Researcher: The surface this nanobody covers is a stretch of beta sheet, with its neighboring loops and helices, on small ribosomal subunit protein bS6 from Azobacteroides pseudotrichonymphae genomovar. CFP2.

The target sequence is: MNNYEAVFILTPVLSDEQVKETVNKFKDILIAEEAEIINEENWGLRKLSYPIQRKTTGFYFLLEFKSDSTIISKLETQFRRDEKVLRFLTFRQNKVFMEYALKRRNKLKETK

The starting binder is: DVQLVESGGGLVQPGGSLRLSCAASGGTFSIFVMGWFRQAPGKEREFIGAIIVPVGRTYYAVSEKGRFTISRDNSKNTLYLQMNSLRPEDTAVYYCAAILGDGSLSTVDGYDYWGQGTLVTVSS

A model of the two together, with the target as the first chain:
């Protein structure tokens, strides 16, 4: 069991309901594979420094989860198949990175 | 093909500062992530930090928190690493790397392109 972070950017051509449905789909995939979701960050609509698929903005999301390493390829496959996903990244947190992520989460809670 | 060229390495005294640059060329429209790694003699390449280019978000290894700052000049496709309060254990070859599509941020295997590296030596 390792700690992971997934970052993804969704097309701006979505309603709020479509964004929520899409994020919930990926969370459900993780839960179905017995991952534990630790944190979710919705950064909202962000300006992109260069166009992706002719889009200059995108919805940016972050999920932190604990899982076996084997589900990462399944998650990545689902990101690639979803036309609403412009880009994604995954990465494994190490012990030092996990302490930083915890401090970041606590700081966000304090500032509302 | 993307080409990455690091510069700015050299000899510096403990406590000093150094700014590394990484110029990207050759297909840079689609660079999604740019990152810095280092490799000390006899060790494996170690992740320092990265920037997610379209949104400007930076990630750091916690051991380098507060001493190293990553930034990027979008108009020049140049990634920077500002290193402050340098110590002898920071002596290493520093590498710039890029992810064009989707990938893994903090592992060597996640990066598609690499520079040749620039040597930083911290000694008195």
């Amino acid at each position: 069991m390792n700690n992971y972070e997934a970052v993804f950017i969704l097309t701006p051509v979505l309603s709020d309901e479509q964004v929520k449905e899409t994020v919930n789909k990926f969370k459900d995939i993780l839960i179905a594979e017995e991952a534990e979701i630790i944190n979710e960050e919705n950064w909202g609509l962000r300006k992109l420094s260069y166009p992706i698929q002719r889009k200059t903005t995108g919805f940016y999301f972050l999920l932190e989860f604990k899982s076996d390493s084997t589900i990462i390829s399944k998650l990545e496959t689902q990101f690639r198949r979803d036309e609403k996903v412009l880009r994604f990244l995954t990465f494994r947190q190490n012990k030092v990175f996990m302490e930083y992520a915890l401090k970041r989460r606590n700081k966000l809670k304090e500032t509302k | 093909d993307v080409q990455l060229v690091e510069s700015g390495g050299g000899l510096v005294q403990p406590g000093g500062s150094l700014r590394l640059s990484c110029a990207a060329s050759g297909g840079t429209f689609s660079i999604f992530v740019m990152g810095w790694f280092r490799q000390a003699p006899g060790k494996e390449r170690e992740f320092i930090g990265a920037i997610i280019v379209p949104v400007g978000r930076t990630y750091y290894a916690v051991s380098e928190k507060g001493r190293f700052t990553i930034s990027r000049d979008n108009s020049k496709n140049t990634l920077y690493l500002q290193m402050n309060s340098l110590r002898p254990e920071d002596t290493a070859v520093y590498y710039c790397a890029a992810i064009l599509g989707d990938g893994s941020l903090s592992t060597v295997d996640g990066y598609d392109y690499w520079g040749q590296g620039t040597l930083v030596t911290v000694s008195s």

Numbering runs sequentially along each chain, with no antibody scheme. How do the two meet?

Modeller: Every structure and outcome here is a computed prediction, plausible but untested by experiment. The binder's CDR1 and CDR2 loops cover a hydrophobic patch around target V7, I9 and L89, while CDR3 pairs its backbone with the target strand at T90. This design is our first reference, the best so far, on which each round builds.

Researcher: The first mutation is V33L, in CDR1, where the valine rests on target L89. What happens?

Modeller: It gives a predicted loss, and the reference stays. No reliable binding pose emerges, so I can only suggest that the longer leucine fits poorly among these particular neighbors.

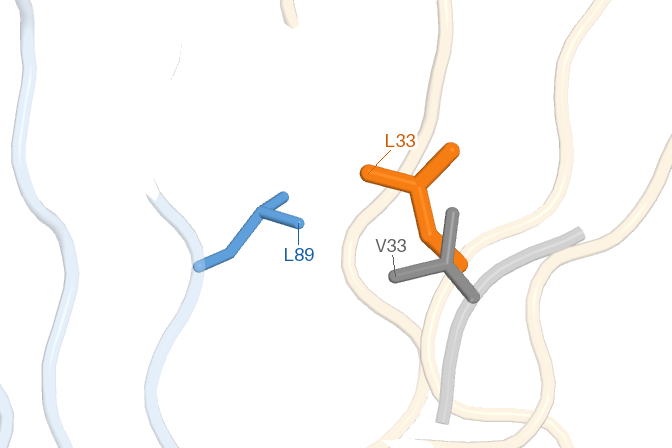
V33L beside target L89, with the old side chain gray, the new one orange and the target blue. Each close-up shows one of several predicted models, with close polar atoms joined by dashes; only those that persist from model to model count as bonds in the text.

Researcher: What about F32Q/Y59H/L105M? Binder F32 touches target I9, R87 and L89. Y59 hydrogen-bonds to target E5 and lies against F91 and F97, and binder L105 meets target T90 and F91.

Modeller: The prediction is essentially unchanged, so none is kept. Q32 trades the old contacts for a hydrogen bond to target Y50, H59 keeps target E5 but leaves F97, and M105 adds target L89. These shifts may offset one another.

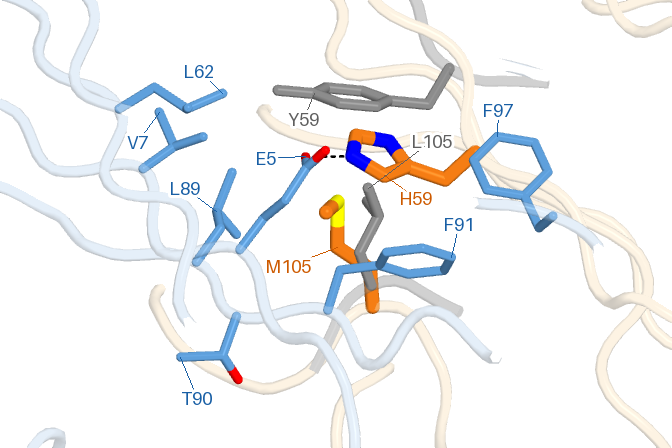
Y59H and L105M near target E5, L89, F91 and F97.

Researcher: In CDR2, R57 forms a salt bridge with target E41, touches W43 and L62, and sits near the positive R104. How does R57W fare?

Modeller: It comes out about level and is not retained. Tryptophan lies against target W43, L62 and R104, so relief from charge repulsion may balance the missing salt bridge.

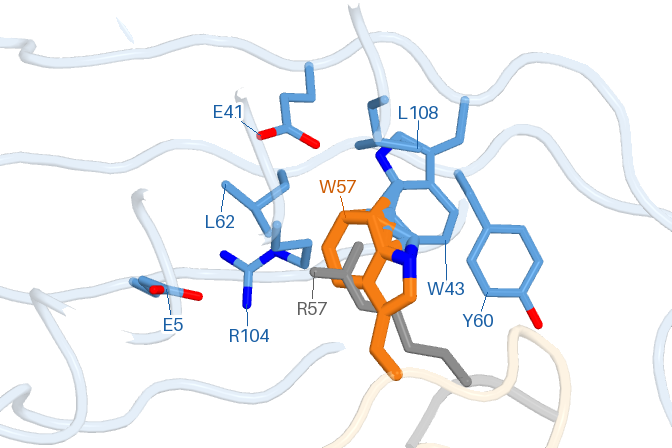
R57W among target E41, W43, L62 and R104.

Researcher: Next is F32L/V33L/P54D. Binder F32 and V33 share target L89, and P54, in CDR2, leans on target loop residues L48 and Y50.

Modeller: This is a large predicted gain and becomes the reference. D54 hydrogen-bonds to the side chain and backbone of target S49, which proline's ring cannot do. Both leucines touch target L89. Since V33L alone was unfavorable, the smaller L32 may make room for it, though no mutation here can be credited separately.

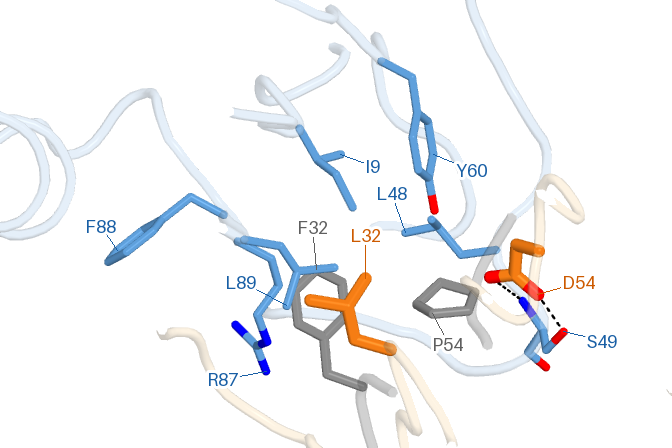
P54D and F32L with target L48, S49, R87 and L89.

Researcher: And D54N/V55I/S104N? Binder D54 holds target S49, V55 sits against target W43, R46 and Y60, and S104 in CDR3 only grazes target E76 and T90.

Modeller: A large predicted loss follows. N54 still bonds to target S49, but its backbone partner becomes K47. I55 keeps the valine's neighbors, and N104 stays peripheral. Asparagine swaps an acceptor oxygen for a donor group, which may suit this loop less, but the other mutations could contribute.

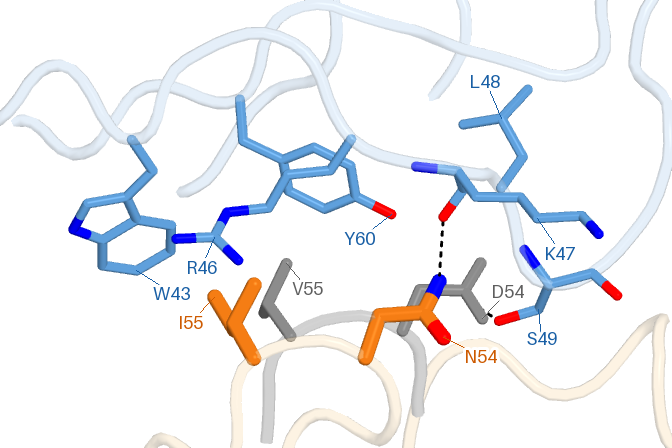
D54N and V55I beside target W43, R46, K47, S49 and Y60.

Researcher: Binder G27, in CDR1, has no lasting contact with the target. What does G27D do?

Modeller: It brings a large predicted loss. The aspartate finds no steady partner either, while binder F29 replaces T28 against target Y50. Direct contacts don't explain this; perhaps the loop needs a backbone shape that glycine adopts more easily.

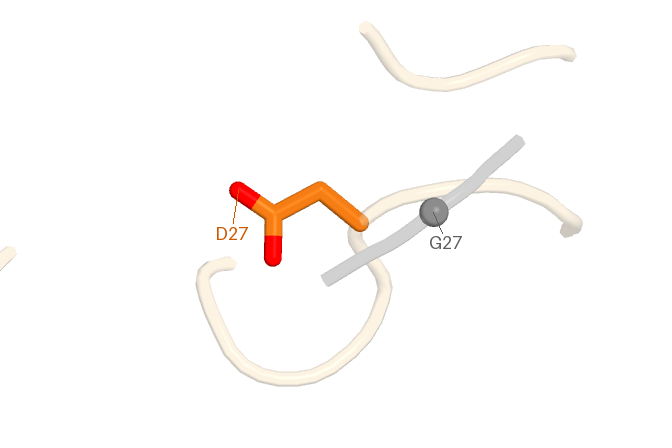
G27D, with the old binder laid onto the new pose and no target residue near enough to draw.

Researcher: Take F29Y/R57Y/G101K. Binder F29 brushes target Y50, R57 now pairs with target E5 and touches W43, and the G101 backbone bonds to target R87.

Modeller: The predicted loss is large, with no dependable pose to inspect. Removing a salt bridge and placing lysine near an arginine could both hurt, but that is conjecture.

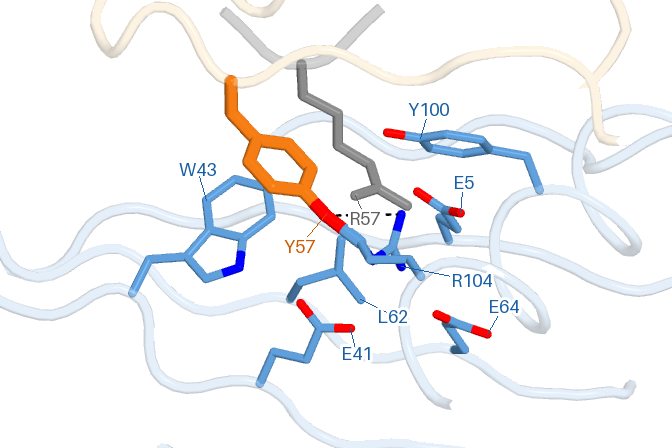
R57Y with target E5, W43 and R104.

Researcher: In CDR3, D102 makes a salt bridge with target R80 and rests on F88. What comes of D102G?

Modeller: A predicted gain, and this variant is the new reference. G102 hardly reaches either residue, but binder G101 now pairs backbone to backbone with target F88, and S104 gains a backbone hydrogen bond to target E76. Glycine probably lets the loop settle along the strand, outweighing the salt bridge.

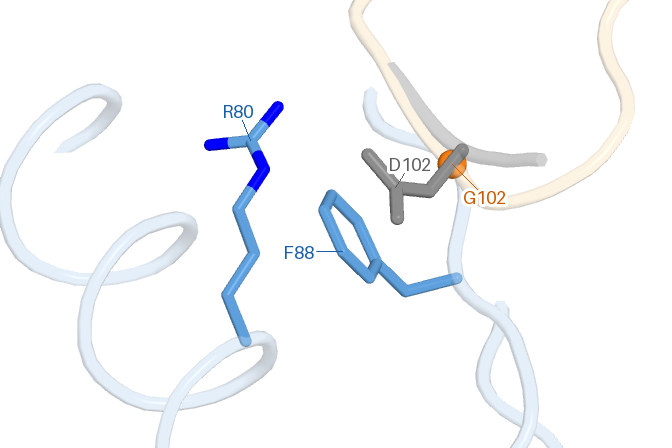
D102G next to target R80 and F88.

Researcher: Y59F removes a hydroxyl from the CDR2 tyrosine that bonds to target E5 and contacts F91 and F97. How does it compare?

Modeller: It shows a large predicted loss. Of those partners, phenylalanine keeps only F91. The hydroxyl's bond to the glutamate likely also holds the ring in place against the target's aromatic residues.

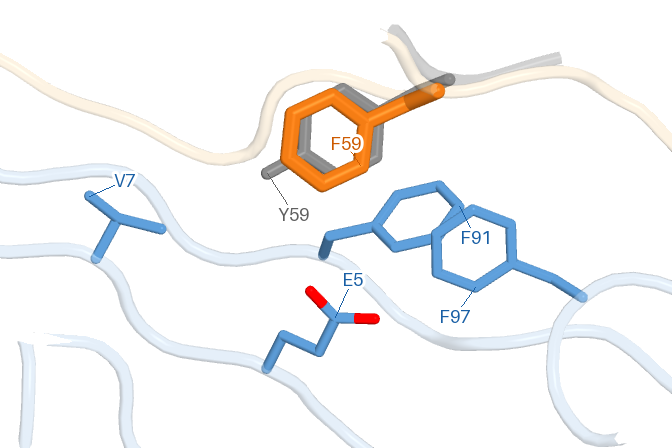
Y59F among target E5, V7, F91 and F97.

Researcher: Then L32F/L100D/G101Y? Binder L32 touches target R87 and L89, while L100 and G101 use their backbones to bond to target R87 and F88, respectively.

Modeller: Together they yield a predicted gain, and all carry forward. F32 spreads over target I9, R87, F88 and L89, and D100 adds a salt bridge to target R87. Y101 keeps the backbone pairing while lying against target R80, L86, R87 and F88. Broader packing and complementary charge may both help, though their shares are unknown.

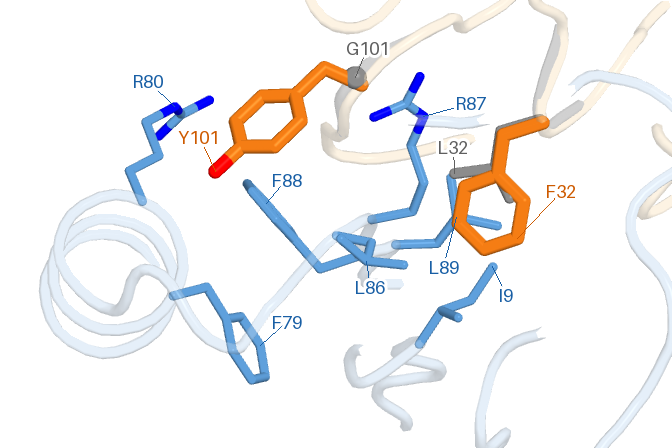
L32F and G101Y with target I9, R80, R87, F88 and L89.

Researcher: Consider I31L/Y101R/G102D. Binder I31 rests on target Y50, Y101 has the contacts you just described, and G102 skims target R80 and F88.

Modeller: That round ends in a large predicted loss. L31 loses steady contact, and R101 gives up much of the tyrosine's packing while bringing positive charge beside target R87. D102 regains the salt bridge to target R80, apparently without compensating.

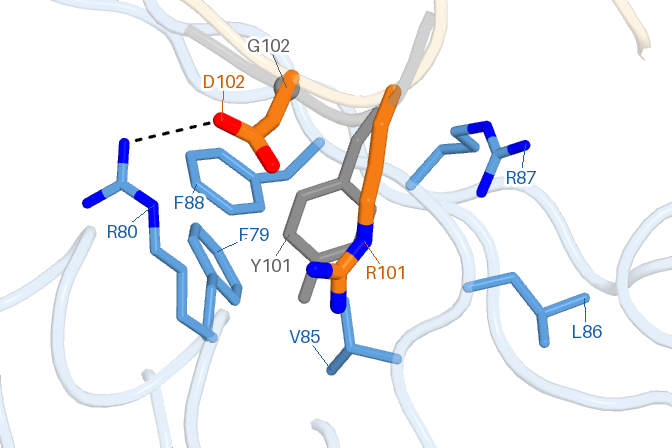
Y101R and G102D near target R80, L86, R87 and F88.

Researcher: How about V55W/Y59F/S104Q? Binder V55 lies against target W43, R46 and Y60, Y59 bonds to target E5, and S104 is at the fringe of the interface.

Modeller: The result is a large predicted loss. W55 shifts to target V7 and W43, F59 lacks the bond to target E5, and Q104 makes a backbone bond to target E76. Y59F was costly alone and may suffice to explain this, so the other mutations are hard to judge.

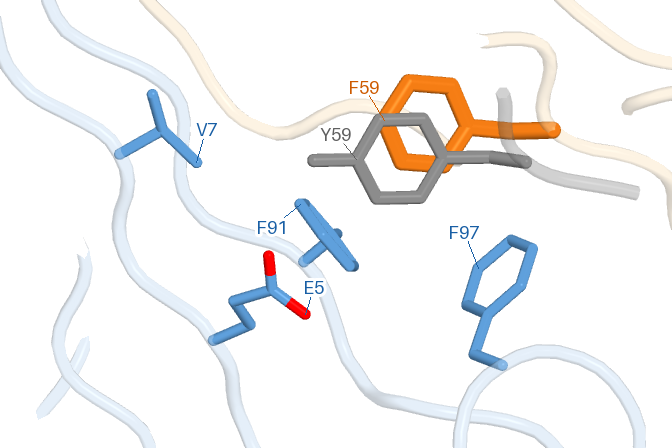
Y59F in this combination, with target E5, V7, F91 and F97.

Researcher: G102L puts a hydrophobic side chain where the binder only lightly meets target R80 and F88. What is the effect?

Modeller: A large predicted loss. Leucine does contact both, but binder Y101 loses its packing against target R80, L86 and F88. The neighbors seem to compete for the same surface.

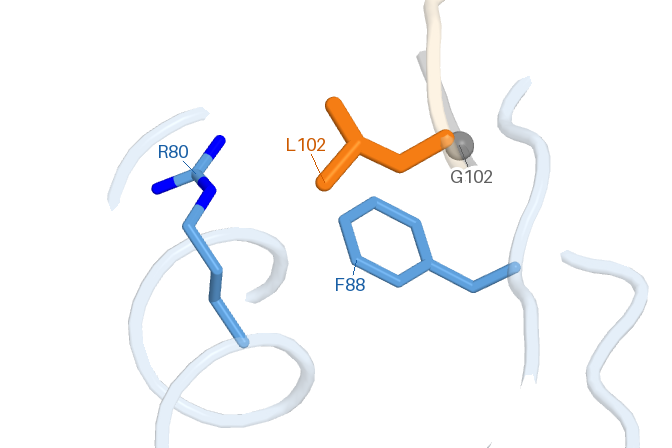
G102L beside target R80 and F88.

Researcher: And V53F/Y59V/G102S? Binder V53 grazes target S49 and Y50, Y59 engages target E5, F91 and F97, and G102 sits by target R80 and F88.

Modeller: Here the predicted loss is large, and the binder cannot be placed with confidence. Valine lacks both the ring and the hydroxyl of Y59, which makes it a plausible cause, though not an isolated one.

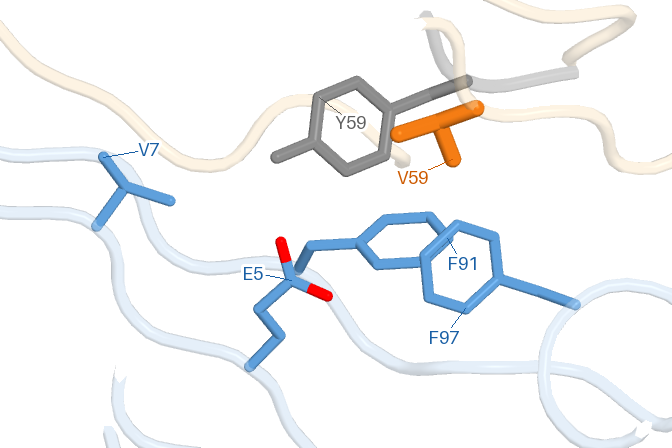
Y59V with target E5, V7, F91 and F97.

Researcher: D100A/G102D/L105F lies wholly in CDR3. D100 pairs with target R87, G102 makes little contact, and L105 covers target L89 and F91 while bonding to the T90 backbone.

Modeller: This combination produces a large predicted loss. A100 keeps the backbone bond to target R87 without the salt bridge, D102 bonds to the target F88 backbone, and F105 retains the leucine's partners. Losing the charge pair and the glycine may be responsible.

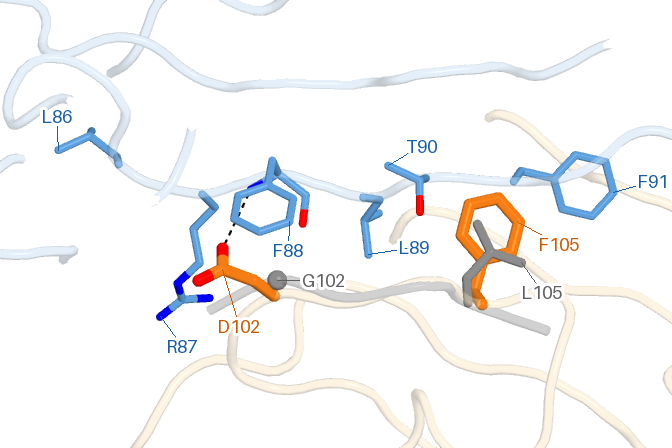
L105F and G102D along target F88, L89, T90 and F91.

Researcher: What of V53I, where the CDR2 valine only just reaches target S49 and Y50?

Modeller: No appreciable change is predicted, so valine stays. Isoleucine is equally marginal there, suggesting that its extra carbon finds little to bury against.

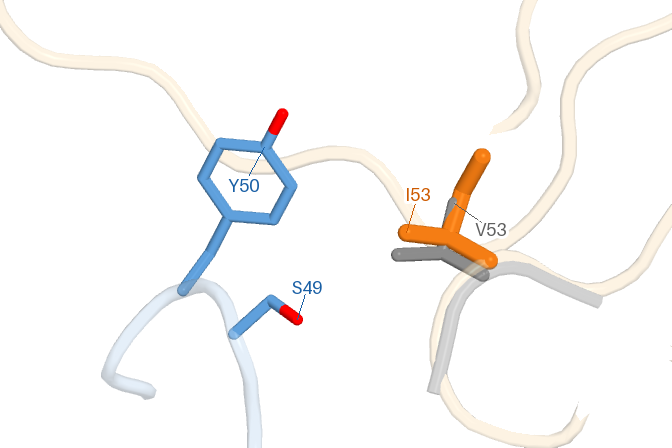
V53I near target S49 and Y50.

Researcher: And V55K, at the binder valine that sits against target W43, R46 and Y60?

Modeller: That is a predicted loss. Lysine still touches target W43 and R46 but leaves Y60, and its charge lies near target R46 and R104. Repulsion and poorer packing are the likely reasons.

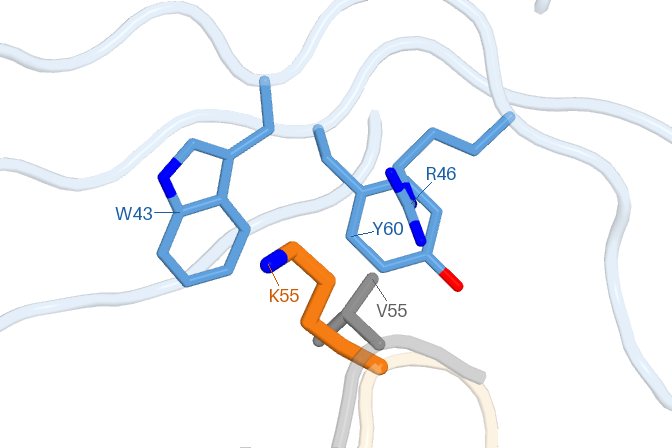
V55K among target W43, R46 and Y60.

Researcher: Which design ranks highest overall?

Modeller: The reference set by L32F/L100D/G101Y, a large predicted gain over the start with a confidently modelled interface. Because F32 returns, its net mutations are V33L/P54D/L100D/G101Y/D102G.

Its sequence is: DVQLVESGGGLVQPGGSLRLSCAASGGTFSIFLMGWFRQAPGKEREFIGAIIVDVGRTYYAVSEKGRFTISRDNSKNTLYLQMNSLRPEDTAVYYCAAIDYGGSLSTVDGYDYWGQGTLVTVSS

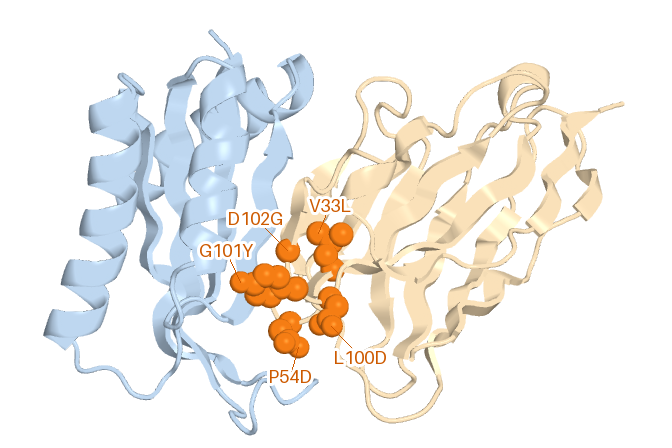
The whole final complex, with the target pale blue, the binder pale orange and side chains that differ from the start as orange spheres.

Researcher: So what does this target want from a binder?

Modeller: The predictions favor hydrophobic cover for target L89, supplied by binder F32, L33, I52, I99 and L105, and a CDR3 backbone paired with target F88 and T90. Within that loop they favor glycine at 102, along with an acid at 100 facing target R87 and an aromatic ring at 101. In CDR2 they favor tyrosine at 59 for target E5, a compact hydrophobic residue at 55, and aspartate at 54 for target S49. Single mutations support the choices at binder 55, 59 and 102, whereas those at 54, 100 and 101 rest on combinations.

They argue against removing the binder's Y59 hydroxyl, adding positive charge near target R46 or R87, and crowding binder Y101 with a side chain at 102, even one that makes contacts of its own. They also favor keeping binder G27, although it has no steady contact with the target.